Antibody substitutions against a Microbacteriaceae endonuclease domain-containing protein

The target is an endonuclease domain-containing protein from Microbacteriaceae, and the sequence used may be just one domain of it.

Target: MVRFRLRRLGIGVRCQVTIGGVGRVDFVIGDCLILEADGGTHDGDGRHRDRVRDATAMALGFVTLRFDTAQILHDWPLVEAAVLAALDRGLHLSV

Starting antibody Fv: VH: EVKLEESGGGLVQPGGSMKLSCVASGFSFSYRNFNWVRQSPEKGLEWVAEILGNIGRVGTHYAESVKGRFTISRDDSKSSVYLQMNNLRPEDTGIYYCTRRSYENLGYWGQGTLVTVSA VL: DIVLTQSPASLAVSLGQRATISCRASESVSYEGESFMNWFQQKPGQPPKLLIYSASKLQSGVPARFSGSGSGTDFSLNIHPMEEDDIAMYFCQQSYDRPYTFGGGTKLEIK

Predicted starting complex, target first:
């Protein structure tokens, strides 16, 4: 769904991208804008690991937008608005 | 307030050319997608062309009936969308609307500009 | 091209009653539980106005007496209760695949 909707907006996206020191992320827009789609409810360890991954990616010059499956399926306007706002701010561009 | 204002319509002979303009305001223009849709009594509403707010590339798409004759373009510095129409035919007669996509649909429309192609 | 067939072409409904307009797509306009079918209202001298998007979602500022339903190839717009302000042309539109296409329209009048 995410790739389908973004491609229809003309937003090129790379899927399942491996970033050294971070691991595999779901989507990358431009140089450094990561989108993560969480497939379900995480326990406390899973949420901690996600926070660690996001912080690690930030330290490497990436910005992460993280959404759960319910937002993608039932609140796509919020997801789209966040992506467009990130693009407006240039968060997908390396320095 | 989101606003789209079309201009450049009028009377033109078959085989002629015309350029339509659409000036946008009230929103961030970059990375947004725009469409031209026309309306006539005979054919109803017809999508004509789309221009995407691509990252790094400009994407354009056209209805088959206008491919090779019409060119959609944009100038982000002027918050404007254009439709260059060449080799016009009577079948191209109609009201031309500039529209902006809102959540994967045509949520914002201008008031339209009339194009009449007649001898 | 995805052809949209609206029915009826014209409809007269008494005030306070239900108006139902149908739209059939020549192929599915749904993907992973989302339907890319939209409904527009148009009054004379005005551009089309979006009422319903994603088959059933109400556009901001549109009265709750408008509702949409359907999936795949079969879709409906309902107006209940019918009011005088609802006298207009109504169009379905698919945004699933290019070229984006419109139904032929339904003229709605007071009976």
């Amino acid at each position: 769904m995410v790739r389908f909707r973004l491609r229809r907006l003309g937003i090129g996206v790379r899927c399942q991208v491996t970033i050294g020191g971070v691991g595999r992320v779901d989507f990358v827009i431009g140089d450094c804008l990561i989108l993560e789609a969480d497939g379900g409810t995480h326990d406390g360890d899973g949420r901690h690991r996600d926070r660690v991954r996001d912080a690690t990616a930030m330290a490497l010059g990436f910005v992460t937008l993280r959404f759960d499956t319910a937002q993608i399926l039932h609140d796509w306007p919020l997801v789209e608005a966040a992506v467009l706002a990130a693009l407006d701010r240039g968060l997908h561009l390396s320095v | 307030e989101v606003k789209l204002e079309e201009s450049g319509g009028g009377l033109v002979q078959p085989g002629g050319s015309m350029k339509l303009s659409c000036v946008a305001s009230g929103f961030s223009f970059s990375y947004r997608n725009f469409n031209w849709v026309r309306q006539s009594p005979e054919k109803g509403l017809e999508w004509v062309a789309e221009i995407l707010g691509n990252i790094g590339r400009v994407g354009t798409h056209y209805a088959e009936s206008v491919k090779g004759r019409f060119t959609i373009s944009r100038d982000d510095s002027k918050s404007s969308v254009y439709l260059q129409m060449n080799n016009l035919r009577p079948e191209d007669t109609g009201i031309y609307y500039c529209t902006r996509r809102s959540y994967e649909n045509l949520g914002y429309w201008g008031q339209g500009t009339l194009v009449t192609v007649s001898a | 091209d995805i052809v949209l067939t609206q029915s009826p072409a014209s409809l007269a409904v008494s005030l306070g009653q239900r108006a139902t307009i149908s739209c059939r797509a020549s192929e599915s306009v749904s993907y992973e539980g989302e339907s890319f079918m939209n409904w527009f209202q148009q009054k004379p001298g005005q551009p089309p106005k979006l009422l319903i998007y994603s088959a059933s979602k109400l556009q901001s500022g549109v009265p709750a007496r408008f509702s949409g339903s359907g999936s795949g190839t079969d879709f409906s717009l309902n107006i209940h209760p019918m009011e005088e302000d609802d006298i207009a042309m109504y169009f379905c539109q698919q945004s699933y695949d290019r070229p984006y296409t419109f139904g032929g329209g339904t003229k709605l009048e007071i009976k």

The site spans the target's N-terminal helix and adjoining loop, from M1 to I11, and a C-terminal stretch including P77, E80, L84, L87, D88 and H92. Antibody residues are marked VH or VL; unmarked residues are the target's. Numbering is sequential along each chain.

All structures and binding effects here are predicted by computation, not measured in a laboratory. Each step is compared with the reference, the best design so far, which is initially the starting Fv.

1. What follows from R to K at position 32 of VH and D to P at position 97 of VL? In CDR-H1, VH R32 rests against L84 and forms a salt bridge with D88, while VL D97 only grazes R8. Prediction: The pair is expected to reduce affinity sharply, and the reference stays. No reliable binding pose emerges. Lysine keeps the charge but may lack arginine's reach, or proline may distort CDR-L3.

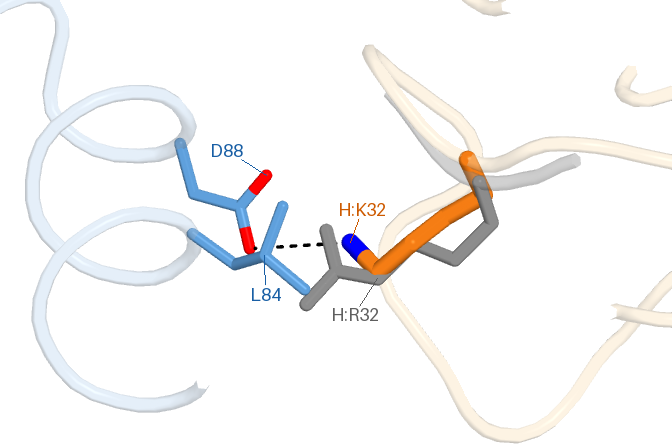
R to K at VH position 32 beside target L84 and D88, with the old side chain gray, the new one orange and target residues blue. Only one of the repeated predictions is pictured each time, with dashes for its possible hydrogen bonds; the discussion ignores those that don't recur across predictions.

2. What about S to N at position 30 and R to M at position 32 of VH, with R to D at position 98 of VL? VH R32 pairs with D88, whereas VH S30 and VL R98 merely brush D88 and R8, respectively. Prediction: A large loss of affinity is expected, so none is kept. The complex cannot be modelled with confidence. Methionine cannot form the salt bridge, which is one plausible cause.

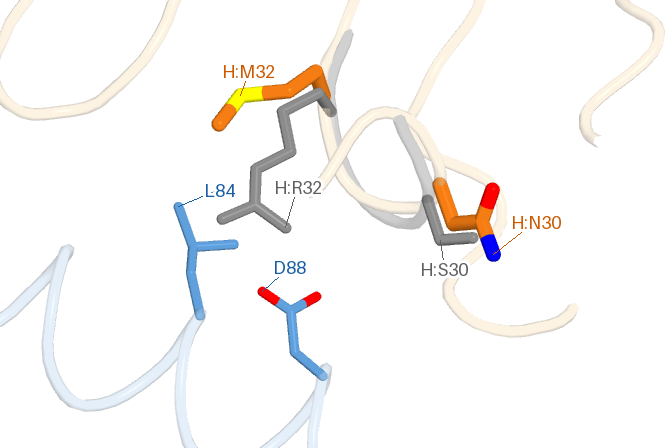
R to M at VH position 32 and S to N at VH position 30, overlaid on the earlier pose near target L84 and D88.

3. How does the antibody fare with Y to F at position 31 and R to F at position 32 of VH, plus S to R at position 95 of VL? VH Y31 lies against L87 and hydrogen-bonds to H92, VH R32 meets L84 and D88, and the VL S95 backbone bonds to R8. Prediction: Affinity is expected to fall steeply, leaving the reference unchanged. The placement is again uncertain. Losing the D88 pairing could be responsible, as could putting a positive charge near R8.

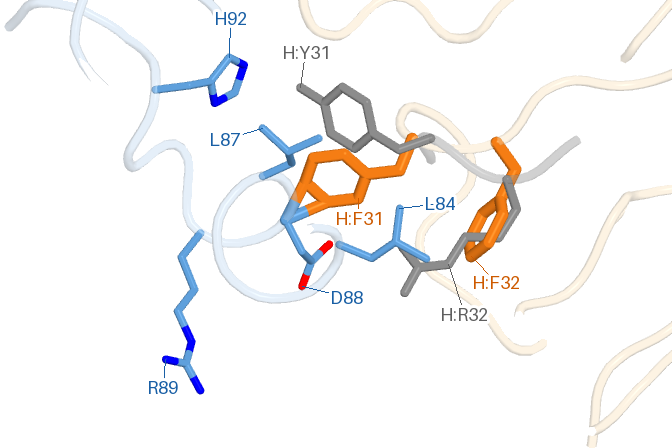
Y to F at VH position 31 and R to F at VH position 32, with target L84, L87, D88 and H92.

4. What comes of Y to F at position 31 and E to Y at position 104 of VH, with E to L at position 32 and D to Q at position 97 of VL? VH Y31 contacts L87 and H92, and VH E104 touches R5 and pairs with R8. VL E32 bonds to the M1 backbone, and VL D97 skims R8. Prediction: Affinity is expected to stay about the same, and the reference stands. The antibody binds in a different modelled pose: VH F31 meets G30, D31, H92 and L93, VH Y104 meets V95, and neither new VL residue makes lasting contact. This says little about how these residues suit the original pose.

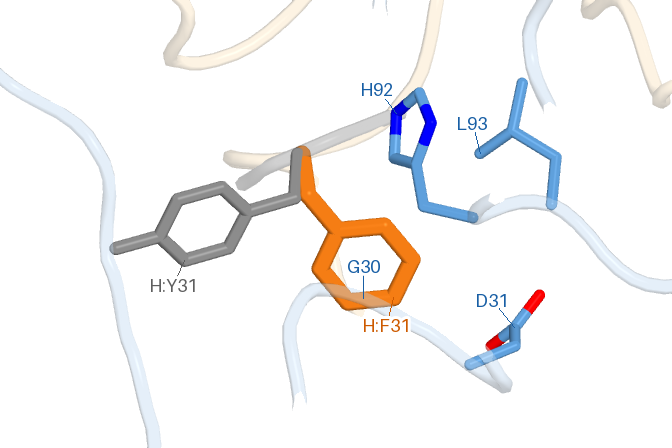
Y to F at VH position 31, with the old binder overlaid on the new pose near target G30, D31, H92 and L93.

5. What is the effect of Y to S at position 31 and F to Q at position 36 of VL? Both CDR-L1 rings lie against F4, and VL Y31 also touches M1. Prediction: These substitutions are expected to reduce affinity greatly and are dropped. No dependable pose is found. Smaller polar side chains probably cover the hydrophobic F4 poorly.

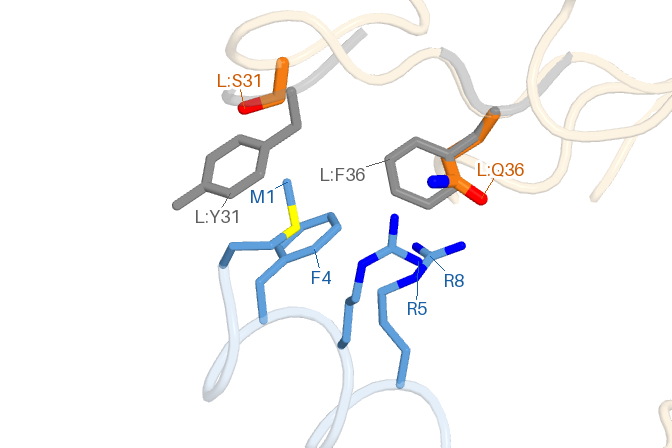
F to Q at VL position 36 and Y to S at VL position 31, overlaid on the earlier pose near target M1, F4, R5 and R8.

6. What happens with Y to S at position 103 of VH and Y to L at position 96 of VL? VH Y103, in CDR-H3, rests on P77, and the VL Y96 backbone bonds to R8. Prediction: The pair is expected to enhance affinity and becomes the reference. VH S103 hydrogen-bonds to E80 through both backbone and side chain, while VL L96 keeps the R8 bond. A small hydroxyl-bearing residue may suit this charged patch better than a ring.

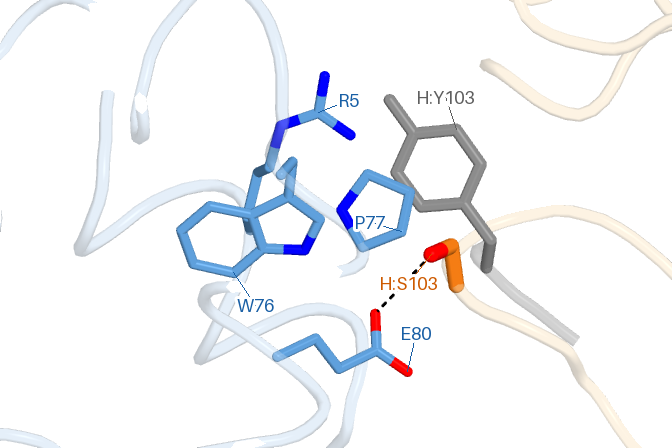
Y to S at VH position 103, with target R5, W76, P77 and E80.

7. What results from Y to T at position 31 and E to N at position 104 of VH, with L to M at position 96 of VL? VH Y31 contacts L87 and H92, VH E104 now pairs with both R5 and R8, and VL L96 bonds to R8. Prediction: Lower affinity is expected, and the reference holds. VH T31 touches L87 and D88 but loses H92, and VH N104 only brushes W76. VL M96 keeps its backbone bond and adds contact with F4. The lost salt bridges may outweigh such gains.

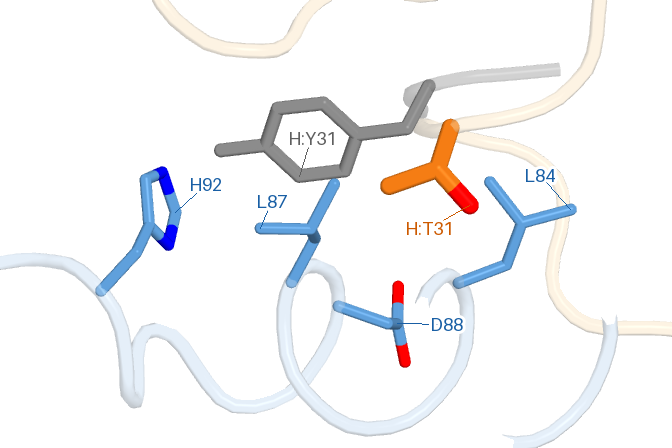
Y to T at VH position 31, with target L84, L87, D88 and H92.

8. What about I to V at position 55, R to L at position 57 and E to D at position 104 of VH, with E to N at position 34 of VL? In CDR-H2, VH I55 bonds backbone to backbone with G10 and touches I11, L87 and H92, while VH R57 has no stable contact. VH E104 pairs with R5 and R8, and VL E34 with R5. Prediction: Together they are expected to enhance affinity, and all are carried forward. VH V55 gives up H92 but adds a backbone bond to G12, and VH L57 settles against R7, G10, I11 and G12. VH D104 keeps both salt bridges, while VL N34 touches M1 and hydrogen-bonds to R5. A closer fit along the target's glycine-rich loop is a likely contributor.

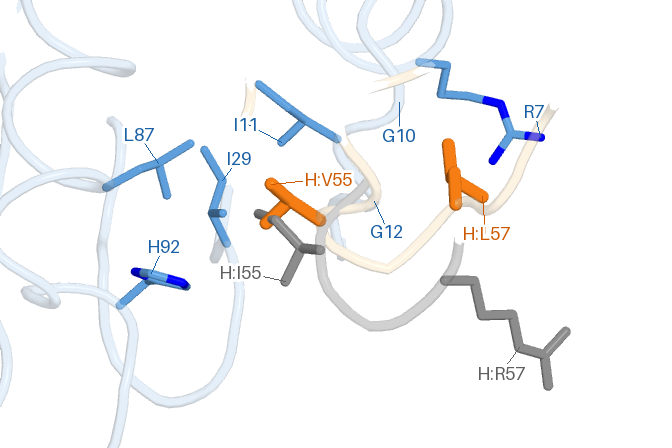
I to V at VH position 55 and R to L at VH position 57, with target R7, G10, I11, G12 and L87.

9. How do S to R at position 30 and N to Y at position 105 of VH affect binding? VH S30 grazes D88, and VH N105 makes no lasting contact. Prediction: An affinity gain is expected, making this the new reference. The new residues only skim D88 and P77, respectively. VH S103 gains contacts with R5, R8 and L9, but VH D104 loses its R8 salt bridge and VL F36 its contact with R5. These shifts do not clearly explain the gain.

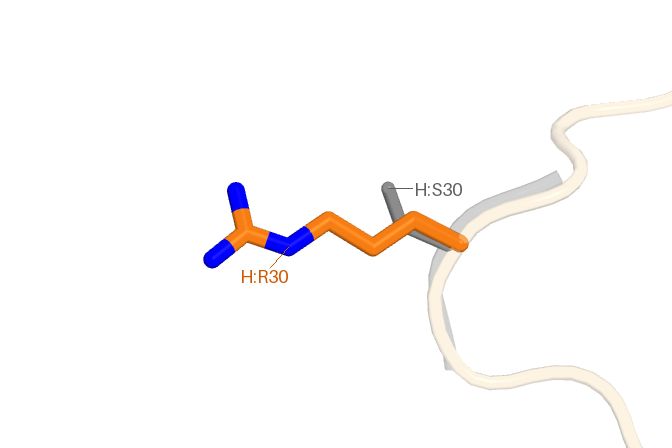
S to R at VH position 30, with no target residue close enough to be drawn.

10. What follows from N to V at position 33 and S to Q at position 102 of VH, with R to Y at position 98 of VL? VH N33 touches L9 and bonds to its backbone, VH S102 brushes L9 and E80, and VL R98 has no steady contact. Prediction: The set is expected to enhance affinity and joins the reference. VH V33 still lies against L9, which gains contact with VH L52 and a backbone bond with VH G53. VH S103 now hydrogen-bonds to R5, while VH Q102 and VL Y98 contribute little directly. More hydrophobic surroundings may suit L9.

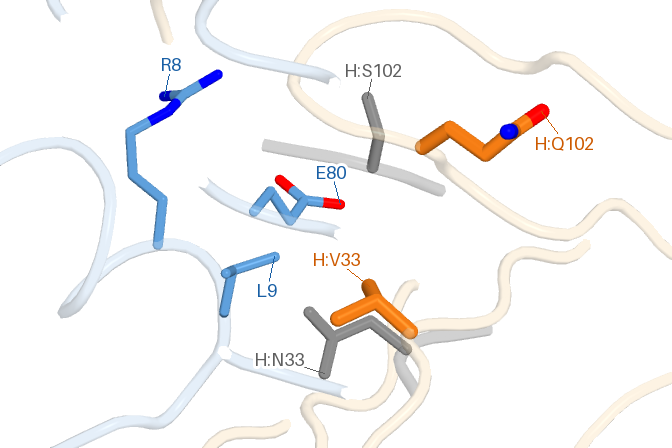
N to V at VH position 33 and S to Q at VH position 102, with target R8, L9 and E80.

11. What comes of Y to W at position 31 and S to L at position 103 of VH? VH Y31 rests on L87, and VH S103 bonds to R5 and, through its backbone, to E80. Prediction: Affinity is expected to drop markedly, so both are discarded. VH W31 bonds to the L87 backbone and reaches H92, and VH L103 touches P77 and keeps the E80 bond. However, the R5 bond disappears, as do those from VH L57 to G10 and VL K57 to H74. The bulkier side chains may shift the antibody enough to cancel their added contacts.

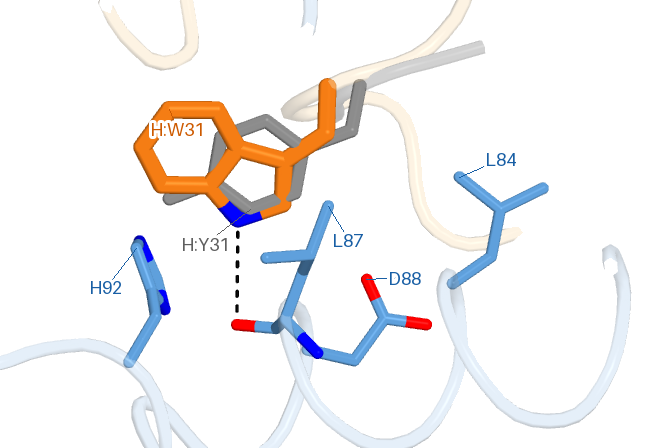
Y to W at VH position 31, with target L84, L87, D88 and H92.

12. What is the effect of F to Y at position 34, V to P at position 58 and G to L at position 107 of VH, with Q to H at position 59 of VL? None of the original residues touches the target steadily. Prediction: Enhanced affinity is expected, and this variant becomes the reference. Only VH P58 reaches the target, grazing G10. Contacts do not explain the result, though proline might steady CDR-H2.

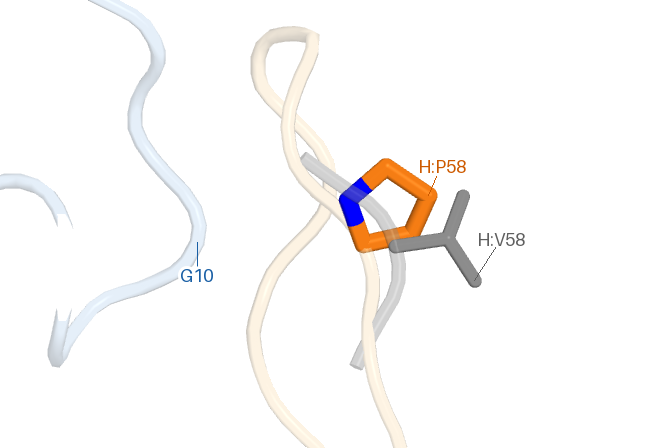
V to P at VH position 58, with target G10.

13. What happens with S to Y at position 28, R to M at position 32 and S to G at position 103 of VH? VH S28 brushes D88, VH R32 meets L84 and pairs with D88, and VH S103 bonds to R5 and E80. Prediction: The combination is expected to reduce affinity substantially and is not kept. VH Y28 lies against L84 and D88, VH M32 retains only L84, and VH G103 retains only the backbone bond to E80. The added ring probably cannot make up for the lost salt bridge and R5 bond.

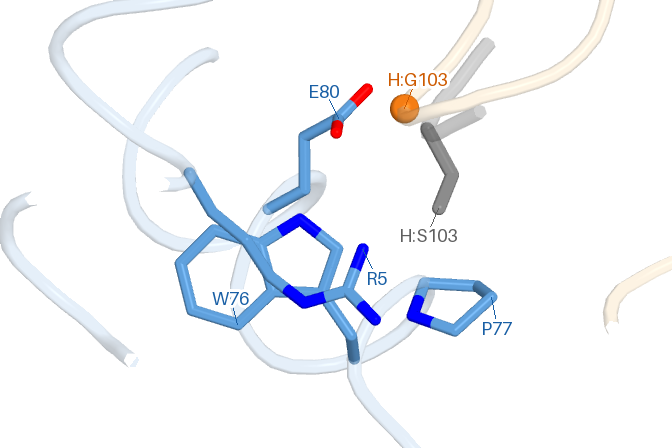
S to G at VH position 103, with target R5, W76, P77 and E80.

14. What results from Y to R at position 31, G to A at position 53 and L to K at position 57 of VH, with Y to F at position 31 of VL? VH Y31 touches L87, VH G53 bonds to the L9 backbone, VH L57 covers R7 and G10 to G12, and VL Y31 touches F4. Prediction: A steep decline in affinity is expected, and the reference remains. VH R31, VH A53 and VL F31 preserve their contacts, but VH K57 disengages, and VH V55 loses its hold on G10, I11 and G12. Like the original arginine, lysine seems poorly suited to this nonpolar loop beside the positive R7.

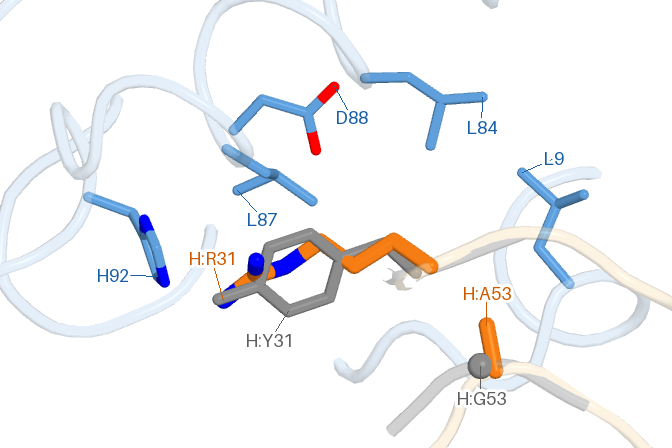
Y to R at VH position 31 and G to A at VH position 53, with target L9, L84, L87, D88 and H92.

15. How does the antibody fare with G to N at position 56 and R to K at position 101 of VH, plus E to N at position 32 and L to E at position 96 of VL? VH G56 skims G10 and G12, and VH R101 bonds to the R8 backbone despite their like charges. VL E32 bonds to the M1 backbone, and VL L96 to R8. Prediction: These are expected to reduce affinity and are left out. VH K101 and VL E96 keep the R8 bonds, but VL N32 touches M1 without bonding. VH N56 brushes G10 and G30, and its neighbor VH L57 loses the backbone bond to G10. The lost hydrogen bonds may contribute.

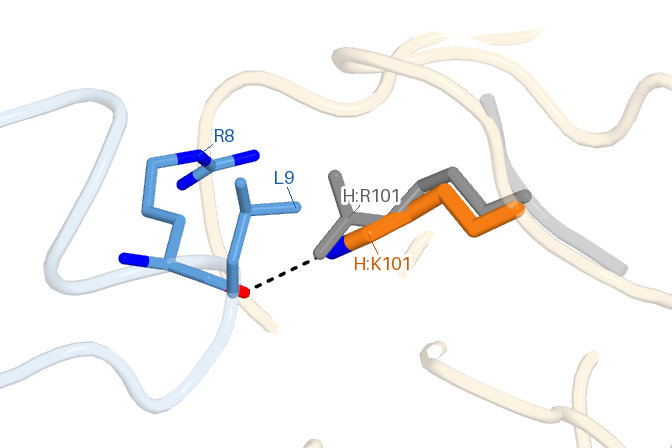
R to K at VH position 101, with target R8 and L9.

The best design comes from step 12 and includes the substitutions from steps 6, 8, 9 and 10. Its interface is modelled with confidence, and its predicted affinity is far above that of the starting Fv.

Final antibody Fv: VH: EVKLEESGGGLVQPGGSMKLSCVASGFSFRYRVYNWVRQSPEKGLEWVAEILGNVGLPGTHYAESVKGRFTISRDDSKSSVYLQMNNLRPEDTGIYYCTRRQSDYLLYWGQGTLVTVSA VL: DIVLTQSPASLAVSLGQRATISCRASESVSYEGNSFMNWFQQKPGQPPKLLIYSASKLHSGVPARFSGSGSGTDFSLNIHPMEEDDIAMYFCQQSLDYPYTFGGGTKLEIK

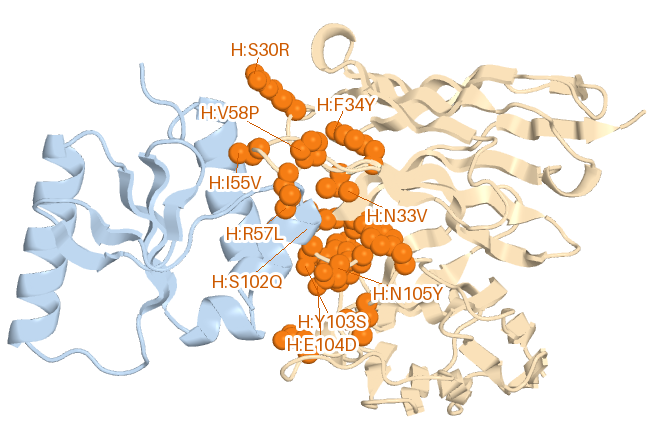
The final complex, with the target pale blue, the binder pale orange and side chains that differ from the start as orange spheres.

What does this target want from a binder? No substitution is tested alone, so the preferences are inferences. Along L9 to G12, the predictions favor aliphatic side chains at VH 33, 52, 55 and 57, with backbone hydrogen bonds from CDR-H2. Around R5, R8 and E80, they favor an acidic residue at VH 104 and serine at VH 103. They also favor arginine at VH 32 for D88, tyrosine at VH 31 against L87, and aromatic rings at VL 31 and 36 over F4. VL 95 and 96 hold R8 through their backbones.

The predictions argue against replacing VH R32, placing a positive charge at VH 57, putting a bulky residue or glycine at VH 103, and swapping the rings over F4 for small polar side chains.